# Mutating a nanobody against a carrier domain-containing protein

The target is a carrier domain-containing protein from Cystobacterineae: MELNERIGKALRAAGMEDVPRSTSEPLAAYGMDSLLMVLSVAALEKEFSLRISGHEFSESSFESLDTLARWLRRLGAT

The starting binder is a nanobody, numbered sequentially along its chain: QVQLQESGGGLVQPGGSLRLSCAASGSNVFFLEEGWYRQVPGKERELVATIMLGGSTDFADSARGRFTISRGNAKNTVYLQMNNLKPEDTAVYYCWSFYIVGSGGETWGQGTQVTVSS

Here is the predicted structure of the unmutated complex.
Amino acid sequence: MELNERIGKALRAAGMEDVPRSTSEPLAAYGMDSLLMVLSVAALEKEFSLRISGHEFSESSFESLDTLARWLRRLGAT
Amino acid sequence: QVQLQESGGGLVQPGGSLRLSCAASGSNVFFLEEGWYRQVPGKERELVATIMLGGSTDFADSARGRFTISRGNAKNTVYLQMNNLKPEDTAVYYCWSFYIVGSGGETWGQGTQVTVSS
């Protein structure tokens, strides 16, 4: 399964009703806020079997699917 | 502004137990990660235990197997249960949290002294 498809699955599980198809679209336009970011981290940890400490957290990672994918690859998602 | 208040520290004999509590108050924020650090005078603060919102935990090697971390039924409280305490566990214990409001941030409590001595 492609990385972006797994990310989209996690975002839907966190509560994002409509995940953008374009990977460059701002996630804020799709409801990404502080609460959804927190829920998304939990869902991403579960999807990728990762621990995503606050030390790794950056709000800019949640700007788009592209930035989120790049960040998750840096954290070891393959 | 978020404020953290520790409680439960004190003097205990080797082999004893203590339960530290951390209560958060202030603005409505969402905590991504919460936990405990400790500091011996003259040394840097070191991680003891943290817990993610999703339940995954991290422990210092010295704490693993002896300490547990949990959240209270009220969402604004985190606990550190410390069992089989040793003199080397003597330190000031600080509650720590990472929260997301705007760009995110971390905050620290004032610290509570734990002393393990005969």

All structures and binding effects described here are predicted by computer, and none has been measured.

Round 1. The first mutations are F30->D + L53->P. Binder F30, in CDR1, rests against target L35 and V38, and binder L53, in CDR2, also meets V38. With both in place, the binder is predicted to underperform the running best, which is the starting design. No reliable pose emerges. A charge beside greasy residues or a proline constraining the loop could each be responsible.

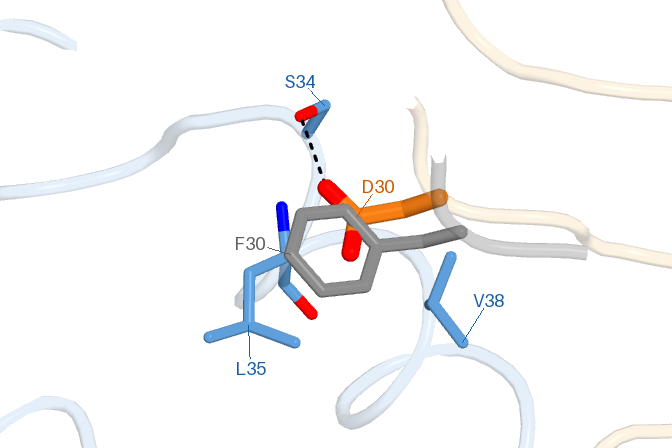
F30->D near target S34, L35 and V38, with the old side chain gray, the new one orange and the target's residues blue. These views use one predicted model apiece and draw its polar contacts as dashes; the description keeps to bonds found in a majority of the models.

Round 2. L32->Y changes a CDR1 leucine that sits against target V41 and F57. Due to this mutation, the predicted interaction is severely undermined, and the binder has no dependable placement. Tyrosine is larger and has a polar tip, which may be hard to accommodate between these hydrophobic residues.

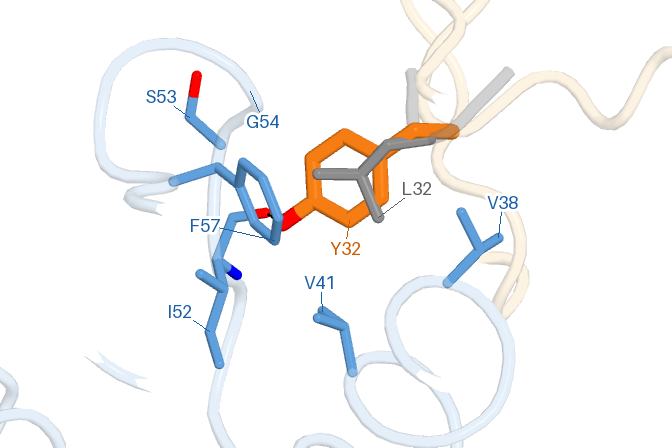
L32->Y with target V38, V41 and F57 among its surroundings.

Round 3. Next comes D58->L + S103->G. Binder D58, in CDR2, lies against target R51, while the backbone of S103, in CDR3, hydrogen-bonds to target E59. Carrying the pair, the binder forms a stronger predicted interaction than the running best, and both mutations are kept. The same contacts persist. Leucine may suit the carbon stretch of the arginine side chain, and glycine may let CDR3 relax, but their contributions cannot be separated.

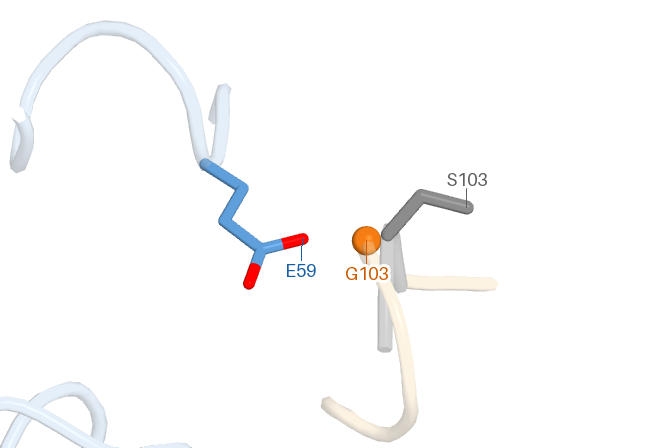
S103->G beside target E59.

Round 4. I100->L alters a CDR3 residue that touches target S34, V38 and F57. With leucine in place, the binder appears in the model to underperform the running best. Its pose is uncertain, so contacts offer no explanation. The two side chains have the same size and differ in where they branch, which hints that shape matters in this version of the loop.

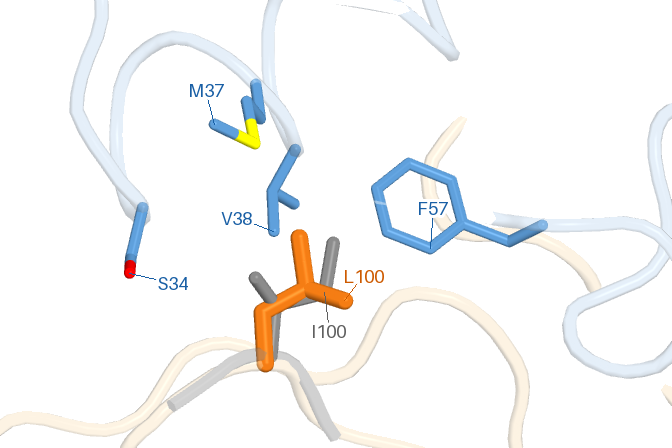
I100->L among target S34, M37, V38 and F57.

Round 5. L58->D + F98->G restores the binder's original aspartate beside target R51 and removes a CDR3 ring that lies on target G54 and F57. The computed interaction is undermined, with no trustworthy pose. Losing the ring probably leaves a gap, although reversing part of round 3 could also contribute.

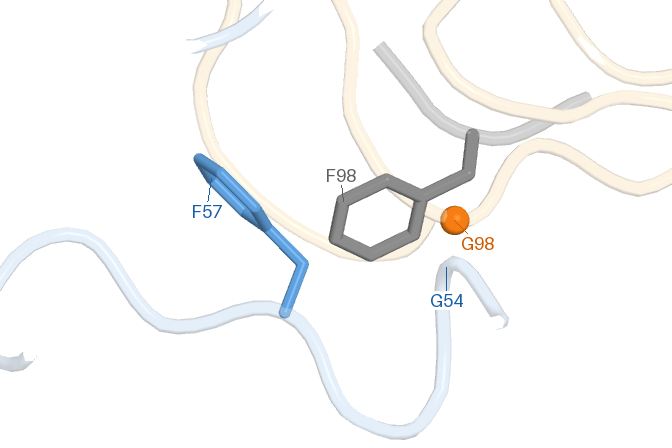
F98->G next to target G54 and F57.

Round 6. The pair here is E33->L + L58->S. Binder E33, in CDR1, forms a salt bridge with target R51 and hydrogen bonds with target S53 and the backbone of G54, while binder L58 leans on R51. The resulting interaction is predicted to be far weaker than that of the running best, and no clear pose is found. Leucine can make none of the glutamate's polar bonds, a likely cause, though the serine may add to the loss.

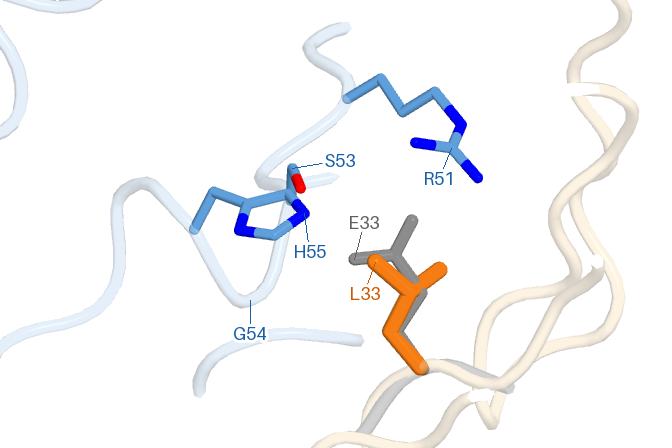
E33->L, laid onto the earlier design's pose, near target R51, S53, G54 and H55.

Round 7. F98->N + G103->N places two asparagines in CDR3, where F98 covers target G54 and F57 and the G103 backbone bonds to target E59. With these in place, the binder is expected to fall far short of the running best. The model cannot place it reliably. A small amide is probably a poor substitute for the ring, and giving up glycine may also restrict the loop.

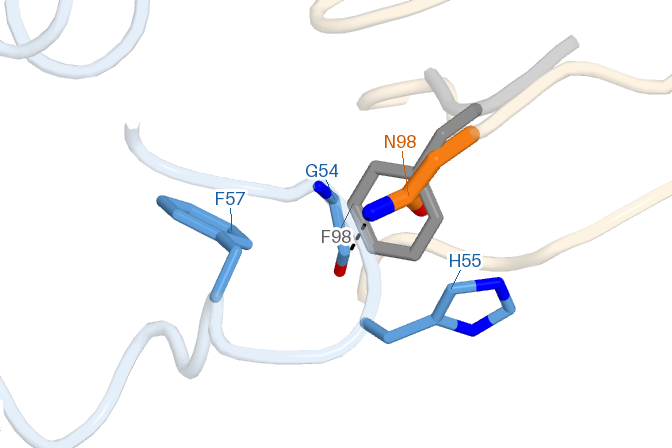
F98->N by target G54, H55 and F57.

Round 8. F98->L changes only the binder ring that lies on target G54 and F57. Due to this one mutation, the predicted interaction is badly undermined, again without a settled pose. Leucine is still hydrophobic, so greasiness alone seems insufficient. A flat ring may fit better over a target glycine, which leaves its backbone exposed.

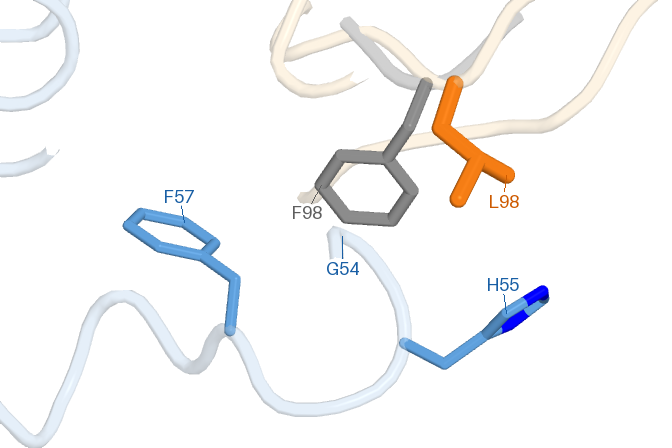
F98->L by target G54, H55 and F57.

Round 9. L53->I + L58->Q changes two CDR2 leucines, which contact target V38 and R51 respectively. Carrying both, the binder forms a weaker modelled interaction than the running best. Each new residue keeps its predecessor's partner, so the contacts do not explain the drop. Glutamine's polarity or isoleucine's different branching might make for a poorer fit.

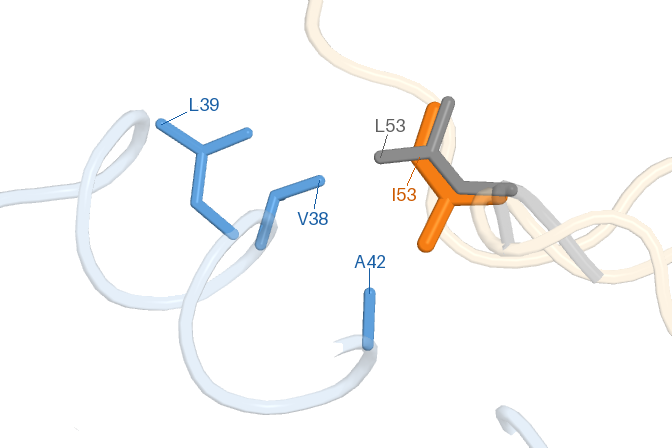
L53->I facing target V38, L39 and A42.

Round 10. T57->Y replaces a CDR2 threonine that only grazes target R51. With tyrosine in place, the binder is predicted to underperform the running best by a wide margin, and no convincing pose emerges. So faint an original contact explains little. The bulky ring may crowd the arginine or reshape the binder loop around it.

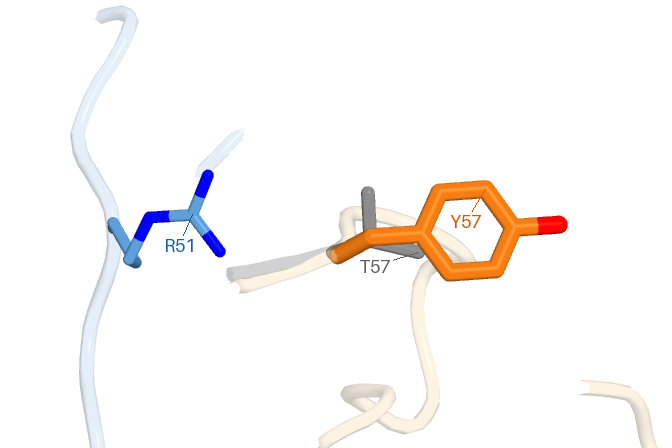
T57->Y near target R51.

Round 11. F31->L + L53->V shrinks two binder residues near target V38, which F31 brushes and L53 presses against. The computed interaction is essentially undisturbed, and the running best stays as it is. L31 still brushes V38, and V53 still rests on it. These positions seem to tolerate smaller hydrophobic side chains, at least in combination.

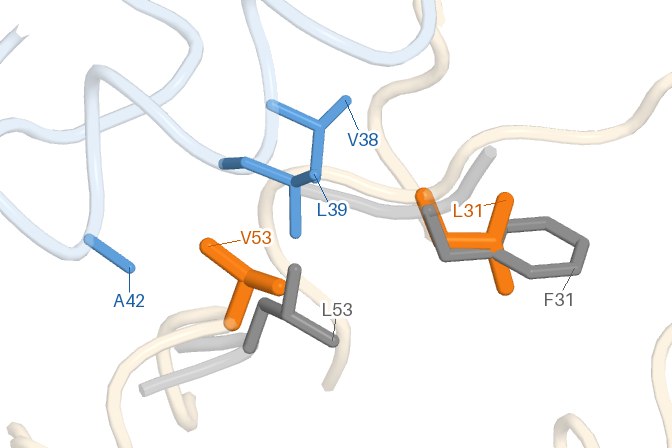
L53->V + F31->L around target V38, L39 and A42.

Round 12. Now comes F30->H + G104->S. In the running best, F30 lies against target S34, L35 and V38, while G104, in CDR3, has no consistent target contact. Carrying the pair, the binder forms a stronger predicted interaction, and this becomes the running best. H30 keeps all three partners and S104 now meets target F57, although the bond from binder G103 to target E59 disappears. Histidine preserves a flat ring, unlike the aspartate of round 1, and serine adds a contact, so either could be helping.

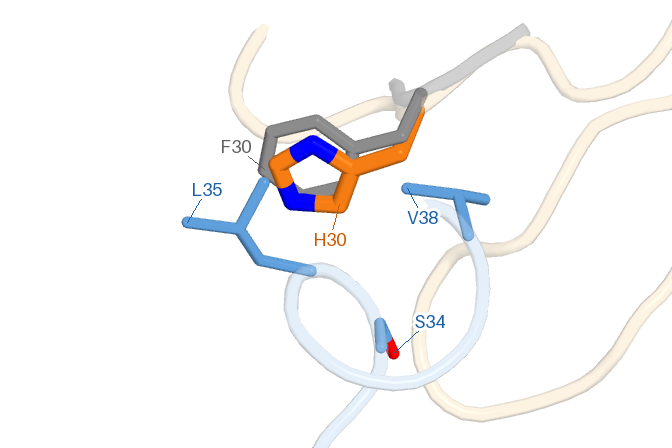
F30->H against target S34, L35 and V38.

Round 13. I100->L returns, now in a binder with H30 and S104, where the isoleucine still touches target S34, V38 and F57. With leucine in place, the binder is predicted to outbind the running best, and the mutation is kept. L100 also reaches target M37, and the backbone of binder S104 gains a hydrogen bond to target E59. This very mutation lost ground in round 4, so the round 12 changes may have repositioned CDR3 enough for leucine to fit.

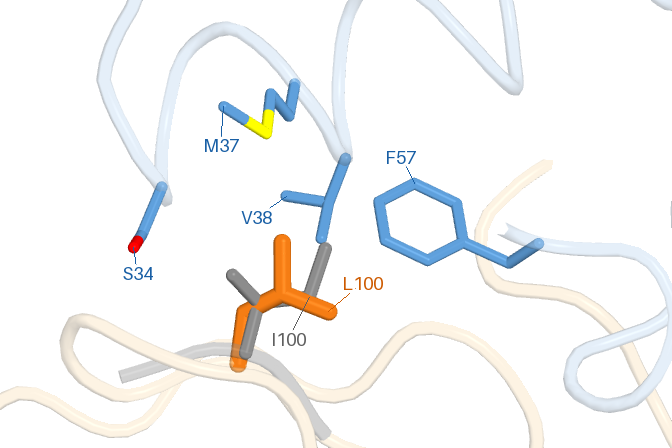
I100->L among target S34, M37, V38 and F57.

Round 14. T57->D + V101->A changes two marginal contacts, binder T57 with target R51 and binder V101, in CDR3, with target S34. Due to the pair, the modelled interaction is reinforced, and both are carried forward. The new residues remain at the fringe, but binder S56 gains a backbone hydrogen bond to R51. Aspartate is compact, unlike the tyrosine of round 10, and its charge may favor the nearby arginine, though it forms no salt bridge. The alanine could share the credit.

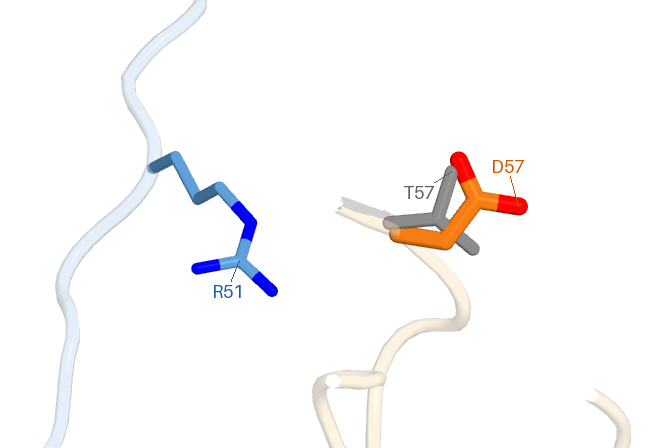
T57->D near target R51.

Round 15. In L32->F + E106->T, the binder's leucine sits against target V38, V41 and F57, and its CDR3 glutamate skims target H55. Carrying both mutations, the binder forms a weaker predicted interaction than the running best. F32 trades V38 for target G54, and T106 has no lasting contact. Binder Y37 also loses its hydrogen bond to H55, and binder S104 leaves F57. As with tyrosine, a ring at 32 may be too bulky, though the threonine's part is unresolved.

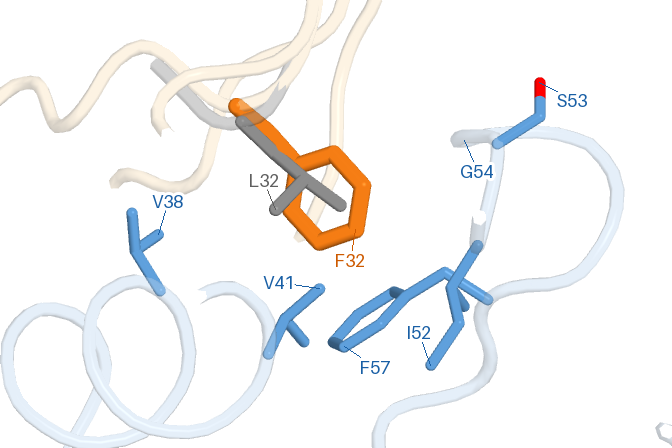
L32->F with target V38, V41, G54 and F57 nearby.

Round 16. S56->E replaces a CDR2 serine that nestles against target R51 and makes both backbone and side-chain hydrogen bonds with it. With glutamate in place, the binder is expected to trail the running best by a long way. Only the backbone bond survives, and no salt bridge appears. An opposite charge is apparently not enough when the side chain is too long to take serine's place.

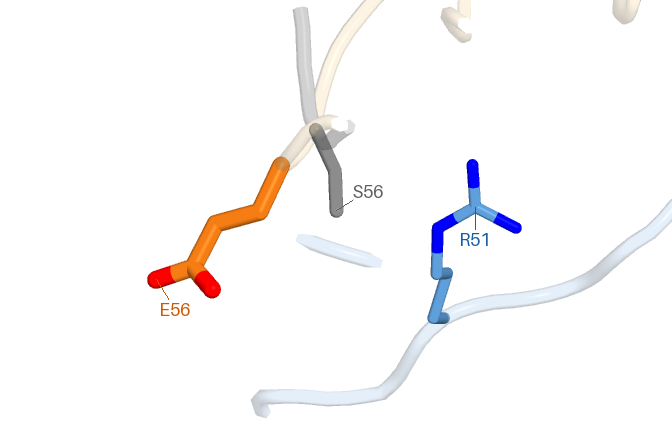
S56->E beside target R51.

Round 17. M52->R + F98->Y changes a CDR2 methionine that spans target E45, R51, I52 and S53, along with the ring on target G54 and F57. The predicted interaction is heavily undermined, and the pose becomes unreliable. Arginine could in principle pair with E45, but it also brings positive charge close to R51. The tyrosine hydroxyl may lack room too, so neither mutation can be singled out.

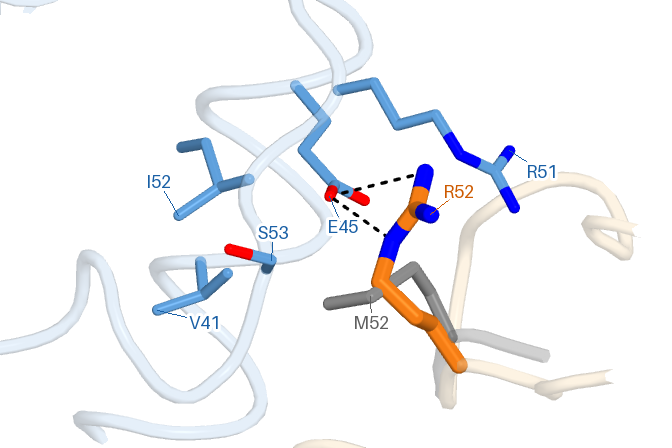
M52->R among target V41, E45, R51, I52 and S53.

Round 18. L32->T + L100->V shortens two binder leucines. Both contact target V38 and F57, with L32 also on V41 and L100 on S34 and M37. Carrying these mutations, the binder forms a far weaker computed interaction than the running best. T32 loses F57, V100 loses M37, and binder S56 no longer nestles against target R51. Binder G103 regains its bond to target E59, but that seems poor compensation for underfilling the hydrophobic patch.

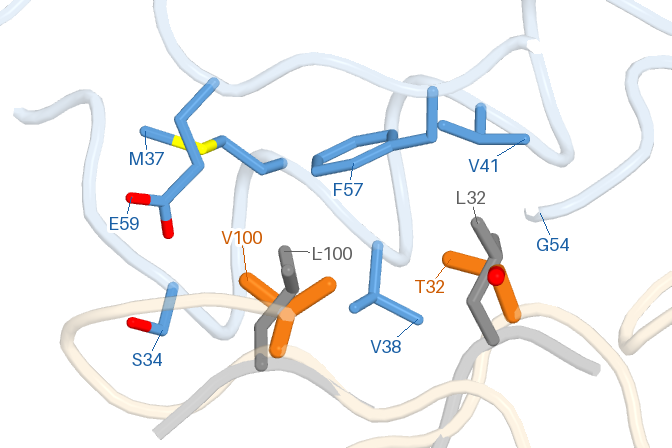
L100->V + L32->T facing target S34, M37, V38, V41 and F57.

Round 19. G54->N + F98->M changes the binder's own G54, a CDR2 residue in faint contact with target A42, and the ring lying on target G54 and F57. With both in place, the binder is predicted to fall well below the running best, and no firm pose is found. Methionine lacks a flat face, which fits the leucine result at 98, but the CDR2 turn may also depend on its glycine.

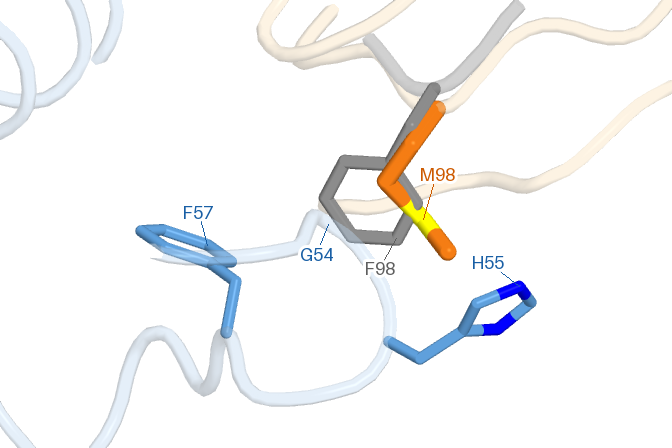
F98->M by target G54, H55 and F57.

The best design overall comes from round 14 and carries F30->H + T57->D + D58->L + I100->L + V101->A + S103->G + G104->S. It is predicted to bind far better than the starting nanobody, with a confidently modelled interface.

Its sequence is: QVQLQESGGGLVQPGGSLRLSCAASGSNVHFLEEGWYRQVPGKERELVATIMLGGSDLFADSARGRFTISRGNAKNTVYLQMNNLKPEDTAVYYCWSFYLAGGSGETWGQGTQVTVSS

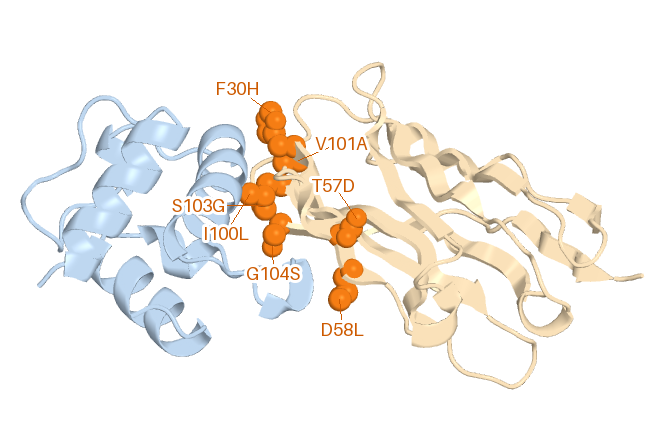
The final complex, with the target pale blue, the binder pale orange and the side chains that differ from the start as orange spheres.

So what does this target want? The predictions favor closely fitted hydrophobic side chains over its M37, V38, V41 and F57. That means leucine at binder 32, where larger and smaller replacements appear only in weaker designs, and phenylalanine at 98, where no variant with a substitute holds up. Leucine is favored at 100 once H30 and S104 are present. Binder 30 suits a flat ring against target L35 and V38, while 31 and 53 seem to accept smaller hydrophobic residues.

Around target R51, the predictions favor a mix of polar bonds and packing: binder E33 for the salt bridge, T50 and S56 for hydrogen bonds, M52 and L58 for contact, and a compact aspartate at 57. Binder Y37 and W96 hold target H55, and the CDR3 backbone at G102 and S104 bonds to target S34 and E59, although 37, 50, 96 and 102 were never varied.

The predictions argue against a bulky ring at binder 32 or 57, removing the charge at 33, lengthening 56 to glutamate, and shortening 32 and 100 together. They also suggest judging each mutation alongside its neighbors, since the same leucine at 100 hurts one design and helps another.